The binder covers a surface of a Sphingomonadaceae VRR-NUC domain-containing protein in which two helices flank a short strand, mixing charged side chains with hydrophobic patches and exposed backbone.

The target sequence is: MSEIAIQTRFRARVKMLCPAVSVVAIPNAGKRTRGAAAQVKREGLSAGFPDVMCLWSHGNDPANVEPRIAFIEFKATKGRMSENQSEWFERLARNGFDVSVQRDANEAIAWLRALGAPFLMMEAA

The starting antibody Fv is: VH: EVQLQQSGAELVKPGSSVKISCKTSGDDFDDNPMNWVKQSHGKSLEWIGNIWPHSGWTRYNQKFKGKATLTVDKSSSTAYIQLNSLTSEDSAVYYCARARGYSSSYSTFGGEYWGQGTTLTVSS VL: DIVMTQSPASLSASVGDTVTITCRASEFVYGLLTWYQQKQGGSPQLLVYAADNLADAVPSRFSGSGSGTQFSLKINRLQPEDFGTYYCQHGAGYHAAFGGGTKLEIK

The two are predicted to dock like this:
Amino acid sequence: MSEIAIQTRFRARVKMLCPAVSVVAIPNAGKRTRGAAAQVKREGLSAGFPDVMCLWSHGNDPANVEPRIAFIEFKATKGRMSENQSEWFERLARNGFDVSVQRDANEAIAWLRALGAPFLMMEAA
Amino acid sequence: EVQLQQSGAELVKPGSSVKISCKTSGDDFDDNPMNWVKQSHGKSLEWIGNIWPHSGWTRYNQKFKGKATLTVDKSSSTAYIQLNSLTSEDSAVYYCARARGYSSSYSTFGGEYWGQGTTLTVSS
Amino acid sequence: DIVMTQSPASLSASVGDTVTITCRASEFVYGLLTWYQQKQGGSPQLLVYAADNLADAVPSRFSGSGSGTQFSLKINRLQPEDFGTYYCQHGAGYHAAFGGGTKLEIK
Repeated sequence: MSEIAIQTRFRARVKMLCPAVSVVAIPNAGKRTRGAAAQVKREGLSAGFPDVMCLWSHGNDPANVEPRIAFIEFKATKGRMSENQSEWFERLARNGFDVSVQRDANEAIAWLRALGAPFLMMEAA
Repeated sequence: EVQLQQSGAELVKPGSSVKISCKTSGDDFDDNPMNWVKQSHGKSLEWIGNIWPHSGWTRYNQKFKGKATLTVDKSSSTAYIQLNSLTSEDSAVYYCARARGYSSSYSTFGGEYWGQGTTLTVSS
Repeated sequence: DIVMTQSPASLSASVGDTVTITCRASEFVYGLLTWYQQKQGGSPQLLVYAADNLADAVPSRFSGSGSGTQFSLKINRLQPEDFGTYYCQHGAGYHAAFGGGTKLEIK
């Protein structure tokens, strides 16, 4: 399965199972002319940054919530990490951010749940 | 299939040093952290630390700082633990372990693959 | 550091029994908890990851549950091959730690 297909399935499942999580794409891929590539690089585009960030709040008091952020790099089933992807993964990890490499949408959901993402009660075993 | 092969048992004298190896086959050595775990006879498991092969970045359990040093040789897909200033308290089985799936926490989703263990005996 | 308290330390049970092993974290670890089985003379084997996900080839009579600070491993219809020692492990924060283990013996 392609990484776009896995990411698309993941986003759809999060929307249904845990709508309190914002799933935000980080557009690091795409065909660009030389001029457009130079412009986005000046704007701070970094090769290998994770594909997606997930945002939510942890806590039961709207006035006292803990903001949470997690990054996901999606790979096709046998896809390998590039050098830039591995460097960003380790950099984010060293700075205490939650980041994972995911090859399956359901495993990515399980990871968010393990991090405390507020899944709807109707998904309870 | 991922396989972890550790070096053989060691019998050493107090005050010496030892280096235990863990060779990986069957996966992308660079992309997964290698964890090291100590098990003293009849006792629980203790996490020593891990190393990220791509950069050599290490994290240690505070108890083992100064005792253990973790390194890798990417060209041979081999991780190492060196134990210094050995005492009888260091006698244990030492395991390497890694997960196939991974995340940024200092331990991943647990050790899916484990080496066979290396018995270290420190005798006076 | 987050301390994992595992109970009971040992347990005797008969084939066919249902047993429950518990693990308590001294601080909140969300669902970042792993269970291992270690048989006599062997290396630890992954049993459950992320609190309630069975590892490949683990029989469905095993189940993990819990979140935050309280976690359980349940074994239904205990089989002769299930005896051994069980360990929990947290992976939250800057550290990893194991519980003290539960030795499961057959009566």

Numbering runs sequentially along each chain; antibody residues carry the prefix VH or VL, and all others belong to the target. Every structure and outcome here is computed rather than measured, and each effect comes from comparing predicted complexes. Initially, CDR-H2 lies against the helix bearing Glu90, CDR-H3 pairs with the strand at Val99 and Val101, and CDR-L1 covers His58, Arg68, Ala114 and Leu115. Each variant is made from, and compared with, the best design so far, called the parent.

In our computational screen, VH W52F and Y102W with VL G31R are predicted to strengthen binding. VH Phe52 keeps the old tryptophan's contact with Glu90 and exchanges Phe89 for Ala93. VH Trp102 lies against Trp111 in this model, whereas the tyrosine touched Phe89 and paired with the Val101 backbone. VL Arg31 retains the backbone hydrogen bond to Ala114 and adds packing on it and on Arg113, despite the like charge. Added side-chain contact may explain the gain, though no edit can be credited alone. All three are carried forward.

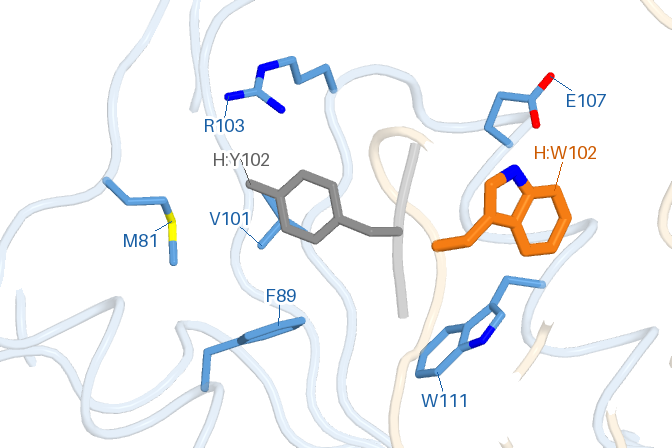
VH Y102W is shown near Phe89, Val101 and Trp111, with the old side chain gray, the new one orange and target residues blue. Here and below, any dashes link polar atoms that lie close in one sampled model; some don't hold up in repeat predictions, and the text doesn't count them.

Following VH Y106L with VL L32Y and D52E, the target is expected to be bound far more weakly, and the model cannot place the antibody with confidence. In the parent, VH Tyr106 and VL Leu32 both rest on Leu115, while VL Asp52 forms a salt bridge with Arg113. Shrinking one partner of Leu115 and enlarging the other may spoil a close fit. The parent is retained.

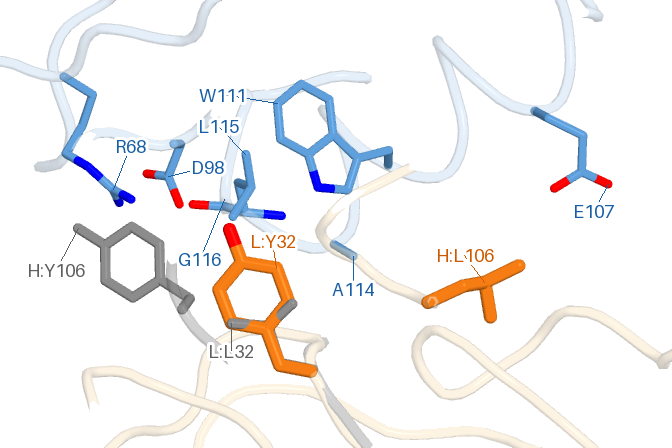
VL L32Y and VH Y106L are laid onto the parent's pose near Asp98, Ala114 and Leu115.

Introduce VH W57N and S104W with VL A50Y, and the prediction is a decline in binding. VH Trp57 covers Ala93 and Arg94, but the asparagine only grazes Asn95. VH Trp104 extends the serine's contact with Phe89 to Met81, Ser86 and Val101, while VL Tyr50 finds no lasting partner. The antibody docks differently, suggesting that the original arrangement does not accommodate this redistribution of bulk, and the edits are dropped.

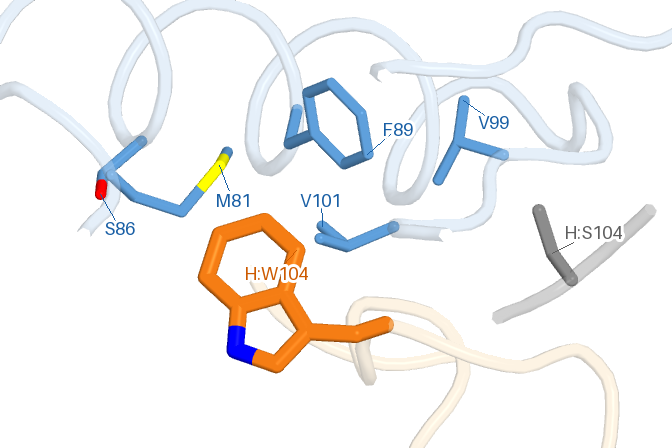
VH S104W is shown near Met81, Phe89 and Val101, with the parent laid onto the new pose.

The modelled interface after VH S55D and S104D with VL A50S is plausibly much less stable, with no reliable docking geometry. In the parent, VH Ser55 hydrogen-bonds to Glu90, VH Ser104 touches Phe89, and VL Ala50 brushes Ala110 and Ala114. Two new carboxylates facing a surface that already carries Glu90 and Glu107 could be repelled, and would be costly to strip of water. None of these edits is kept.

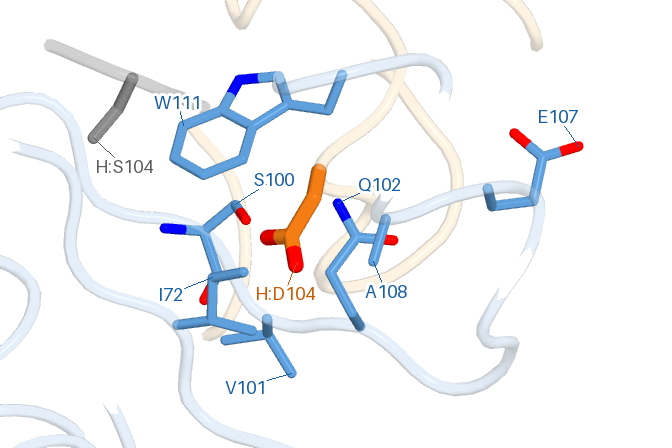
VH S104D is laid onto the parent's pose near Val101, Glu107 and Trp111.

Our calculations indicate that VH F52A strongly disfavors complex formation. The phenyl ring lies over Glu90 and Ala93, and with only a methyl group in its place no convincing complex emerges. This single edit suggests that the helix needs a large side chain here, as both tryptophan and phenylalanine provide. VH Phe52 stays.

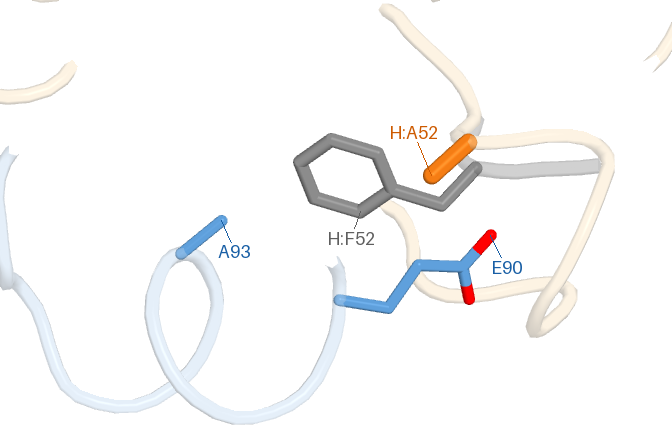
VH F52A is laid onto the parent's pose beside Glu90 and Ala93.

In the screen, VH G101Y, S104V and S105H are predicted to leave binding about unchanged. VH Tyr101 rests on Val101, which the glycine scarcely reached, and VH His54 gains contact with Glu87. However, VH Val104 loses the contact with Phe89, and VH His105 gives up the serine's hydrogen bonds to the Phe97 and Val99 backbone. Gains and losses may cancel, and the parent stands.

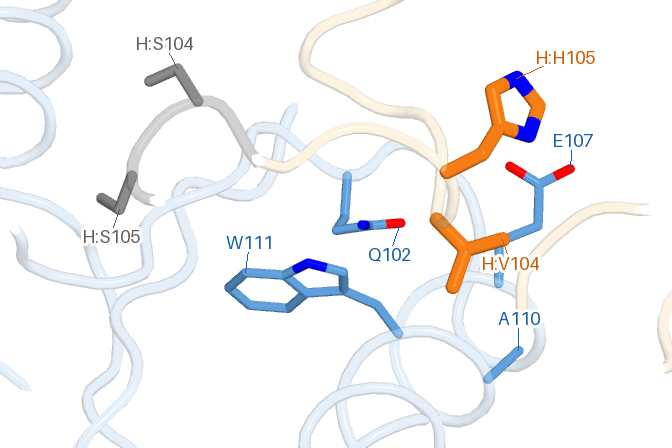
VH S104V and S105H are shown near Gln102, Glu107 and Trp111, with the parent laid onto the new pose.

Following VH S55R, the target is expected to be bound less well than by the parent. The arginine forms salt bridges with Glu83 and Glu87 but surrenders the serine's hydrogen bonds to Glu90, and VH Trp57 moves from Ala93 to Glu90. Exposed ion pairs often contribute little, and here they seem not to replace the short-range fit of serine, which is retained.

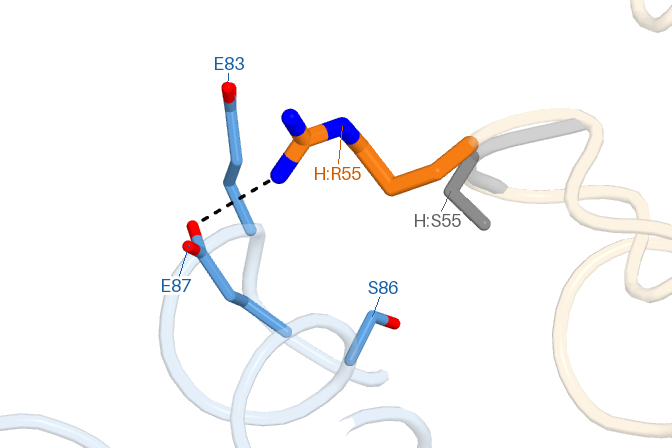
VH S55R is shown near Glu83, Ser86 and Glu87, with the parent laid onto the new pose.

Combine VH H54N with VL R31E and Y94S, and predicted binding falls. VH Asn54 hydrogen-bonds to Ser86 but loses the histidine's hold on Glu90, and VL Ser94 abandons the tyrosine's contacts with Gly96. VL Glu31 keeps the arginine's packing and removes the like charge beside Arg113, yet the salt bridge from VL Asp52 to Arg113 disappears. Any electrostatic relief appears to be outweighed, and the variant is discarded.

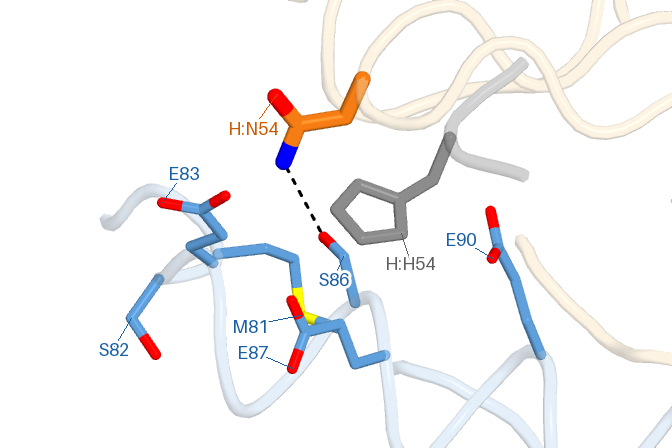
VH H54N is shown near Glu83, Ser86 and Glu90.

The modelled interface after VL A92K is plausibly more stable. Neither alanine nor lysine at this CDR-L3 position makes a persistent contact with the target, so the contacts do not explain the gain. An effect on loop conformation or overall charge is conceivable. VL Lys92 joins the parent.

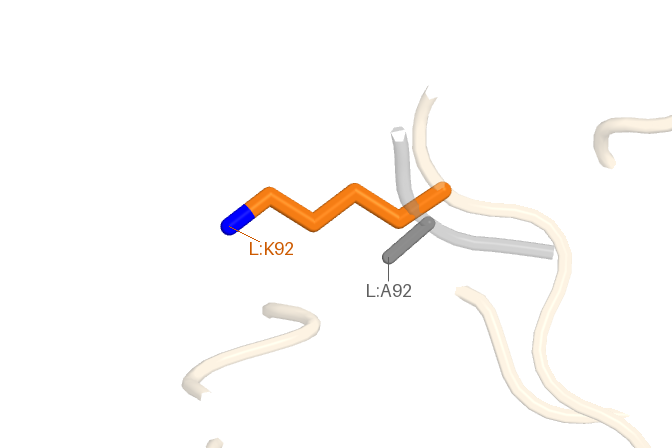
VL A92K is shown with no target residue close enough to be drawn.

Our calculations indicate that VL Y30P with L32I strongly disfavors association, leaving the position of the antibody unresolved. VL Tyr30 spans His58, Arg68, Leu115 and Gly116 and hydrogen-bonds to Glu66, while VL Leu32 covers Ala114 and Leu115. Proline removes the aromatic ring and constrains the backbone, and isoleucine branches closer to the main chain, so together they may distort CDR-L1. Both are rejected.

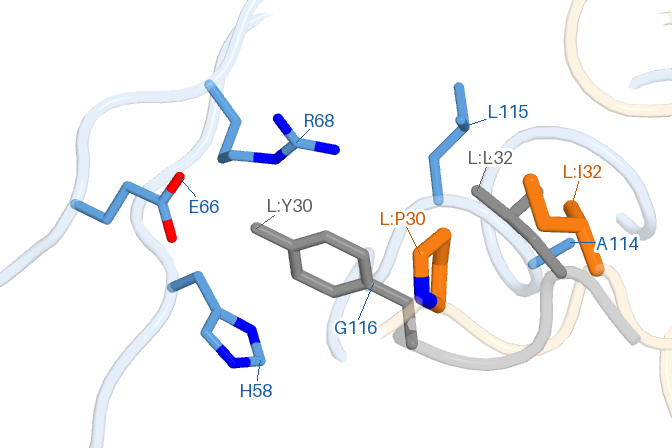
VL Y30P and L32I are laid onto the parent's pose near His58, Arg68 and Leu115.

In the screen, VL F28E with Y30S is predicted to weaken binding. VL Glu28 loses the phenylalanine's contact with His58, and VL Ser30 keeps only Leu115 of the tyrosine's partners; VH Asp31 also leaves Met81. The patch around His58 probably suits broad aromatic rings better than these polar replacements, and the parent keeps both rings.

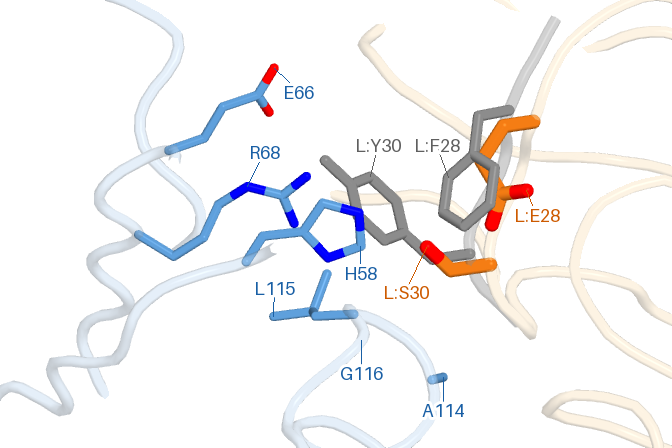
VL Y30S and F28E are shown near His58, Glu66, Arg68 and Leu115.

Following VL L32D, the target is expected to be bound much more weakly. The leucine's hydrophobic contact with Ala114 and Leu115 gives way to a carboxylate close to Asp98, and the antibody shifts. New hydrogen bonds from VH Arg59 and VL Arg31 to the target backbone do not compensate. Lost packing and charge repulsion are both likely causes, and VL Leu32 stays.

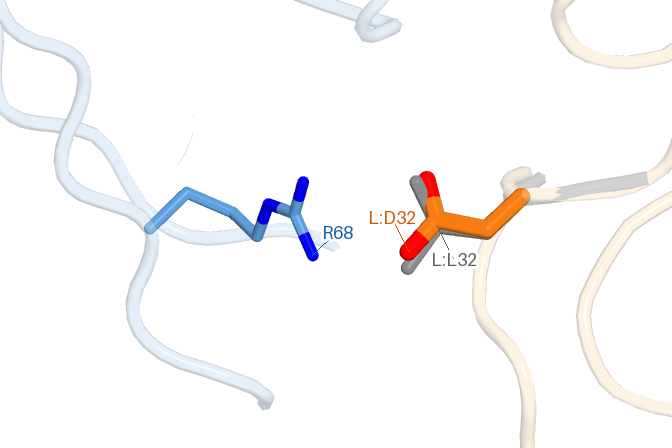
VL L32D is shown near Arg68, with the parent laid onto the new pose.

Introduce VH D31E, and there is no clear shift in predicted binding. The longer side chain still touches Met81, and adds a hydrogen bond to its backbone and a salt bridge with Arg103, while VH His54 loses contact with Glu83. The new polar bonds may do little more than replace bonds to water. The edit is not adopted.

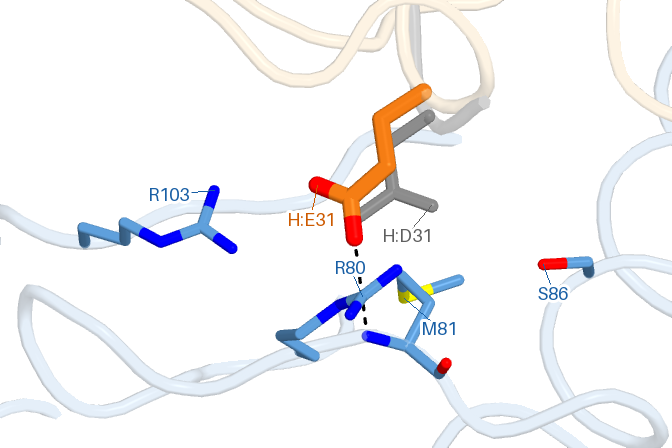
VH D31E is shown near Arg80, Met81 and Arg103.

The modelled interface after VH T58A and G101W is plausibly more stable. VH position 58 has no consistent target contact with either residue. Where the glycine had none, VH Trp101 lies against Gln102 and Glu107 and hydrogen-bonds to the latter. VH Phe29 now meets Lys78, VH Asp30 pairs with Arg103, and VH Trp102 takes over Met81 from VH Asp31. The indole, offering both a broad face and a hydrogen-bond donor, is the likelier contributor, although it is not tested alone. Both edits enter the parent.

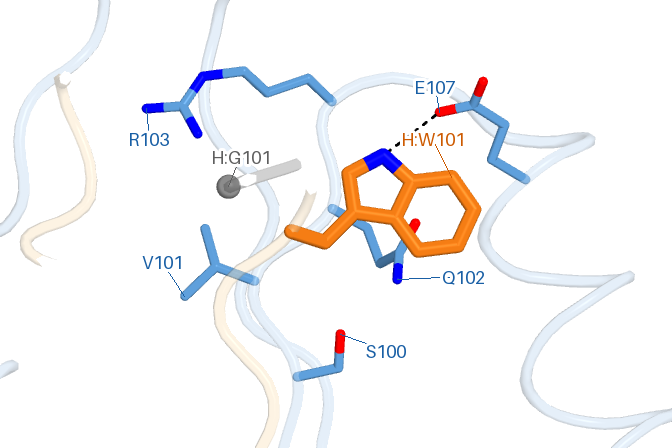
VH G101W is shown near Val101, Gln102 and Glu107.

Our calculations indicate that VH D30L and S103R with VL L32I disfavor complex formation. VH Leu30 forfeits the salt bridge with Arg103, and VL Ile32 keeps Leu115 but loses Ala114. VH Arg103, replacing a serine that only skims the target, pairs with Glu107, but VH Arg100 loses that same partner. With the antibody also displaced, the new charge seems to trade one ion pair for another while packing suffers. The parent is unchanged.

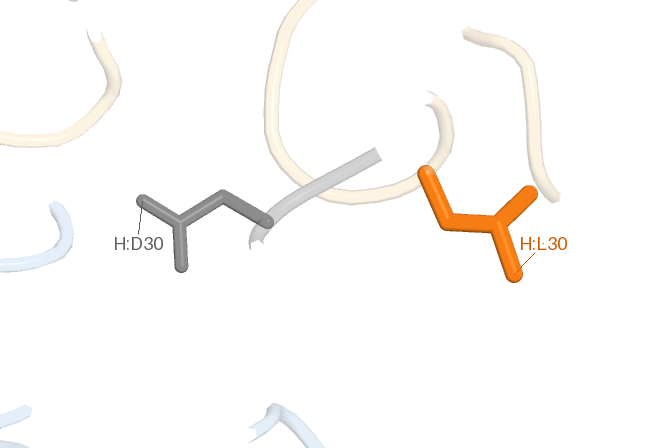
VH D30L is shown with the parent laid onto the new pose and no target residue close enough to be drawn.

In the screen, VL Y94Q is predicted to leave binding much as it is. The glutamine hydrogen-bonds to the Ala93 backbone, whereas the tyrosine has no stable contact in this parent. Meanwhile, VH Phe52 loses Ala93, VH Phe29 loses Lys78, and VH Asp30 switches from Arg103 to Arg80. These changes may offset one another, and the edit is set aside.

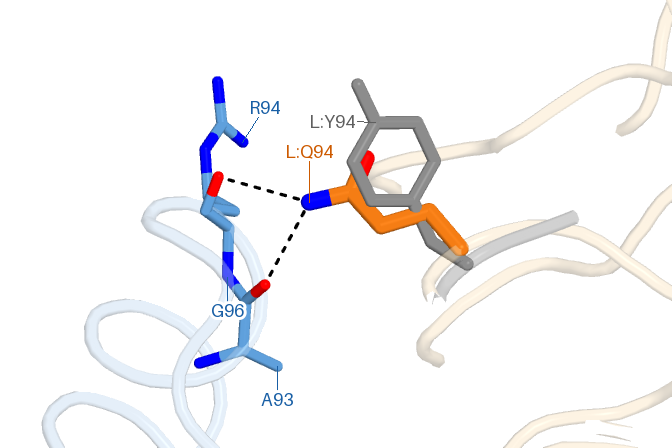
VL Y94Q is shown near Ala93, Arg94 and Gly96.

The best design carries VH W52F, T58A, G101W and Y102W with VL G31R and A92K. It is predicted to bind far better than the starting antibody, through a confidently modelled interface. Its sequence is: VH: EVQLQQSGAELVKPGSSVKISCKTSGDDFDDNPMNWVKQSHGKSLEWIGNIFPHSGWARYNQKFKGKATLTVDKSSSTAYIQLNSLTSEDSAVYYCARARWWSSSYSTFGGEYWGQGTTLTVSS VL: DIVMTQSPASLSASVGDTVTITCRASEFVYRLLTWYQQKQGGSPQLLVYAADNLADAVPSRFSGSGSGTQFSLKINRLQPEDFGTYYCQHGKGYHAAFGGGTKLEIK

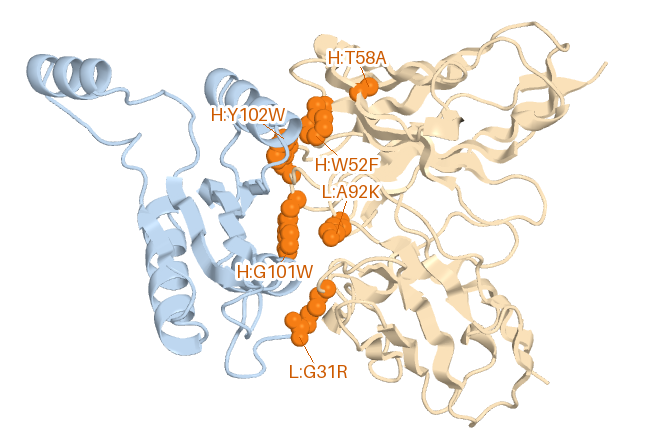
The whole final complex shows the target in pale blue, the binder in pale orange and the side chains that differ from the start as orange spheres.

The predictions favor a binder that holds three regions of this target. On the Glu90 helix, they favor an aromatic ring at VH 52 and a small hydrogen-bonding serine at VH 55, flanked by VH His54 and Trp57. Along the strand, they favor tryptophans at VH 101 and 102, although each arrives with other edits. In the final model, the first covers Gln102 and Glu107, and the second settles among Met81, Phe89 and Val99 and pairs with the Val101 backbone, while VH Ser104 bonds to the backbone of Phe97 and Val99. Around His58 and Leu115, they favor aromatics at VL 28 and 30 and leucine at VL 32, with the VL 31 backbone bonded to Ala114. Lysine is also preferred at VL 92, for reasons the contacts do not reveal. The calculations argue against stripping the interface of its aromatic rings, placing new carboxylates against hydrophobic or acidic patches, and giving up a close fit for an extra salt bridge.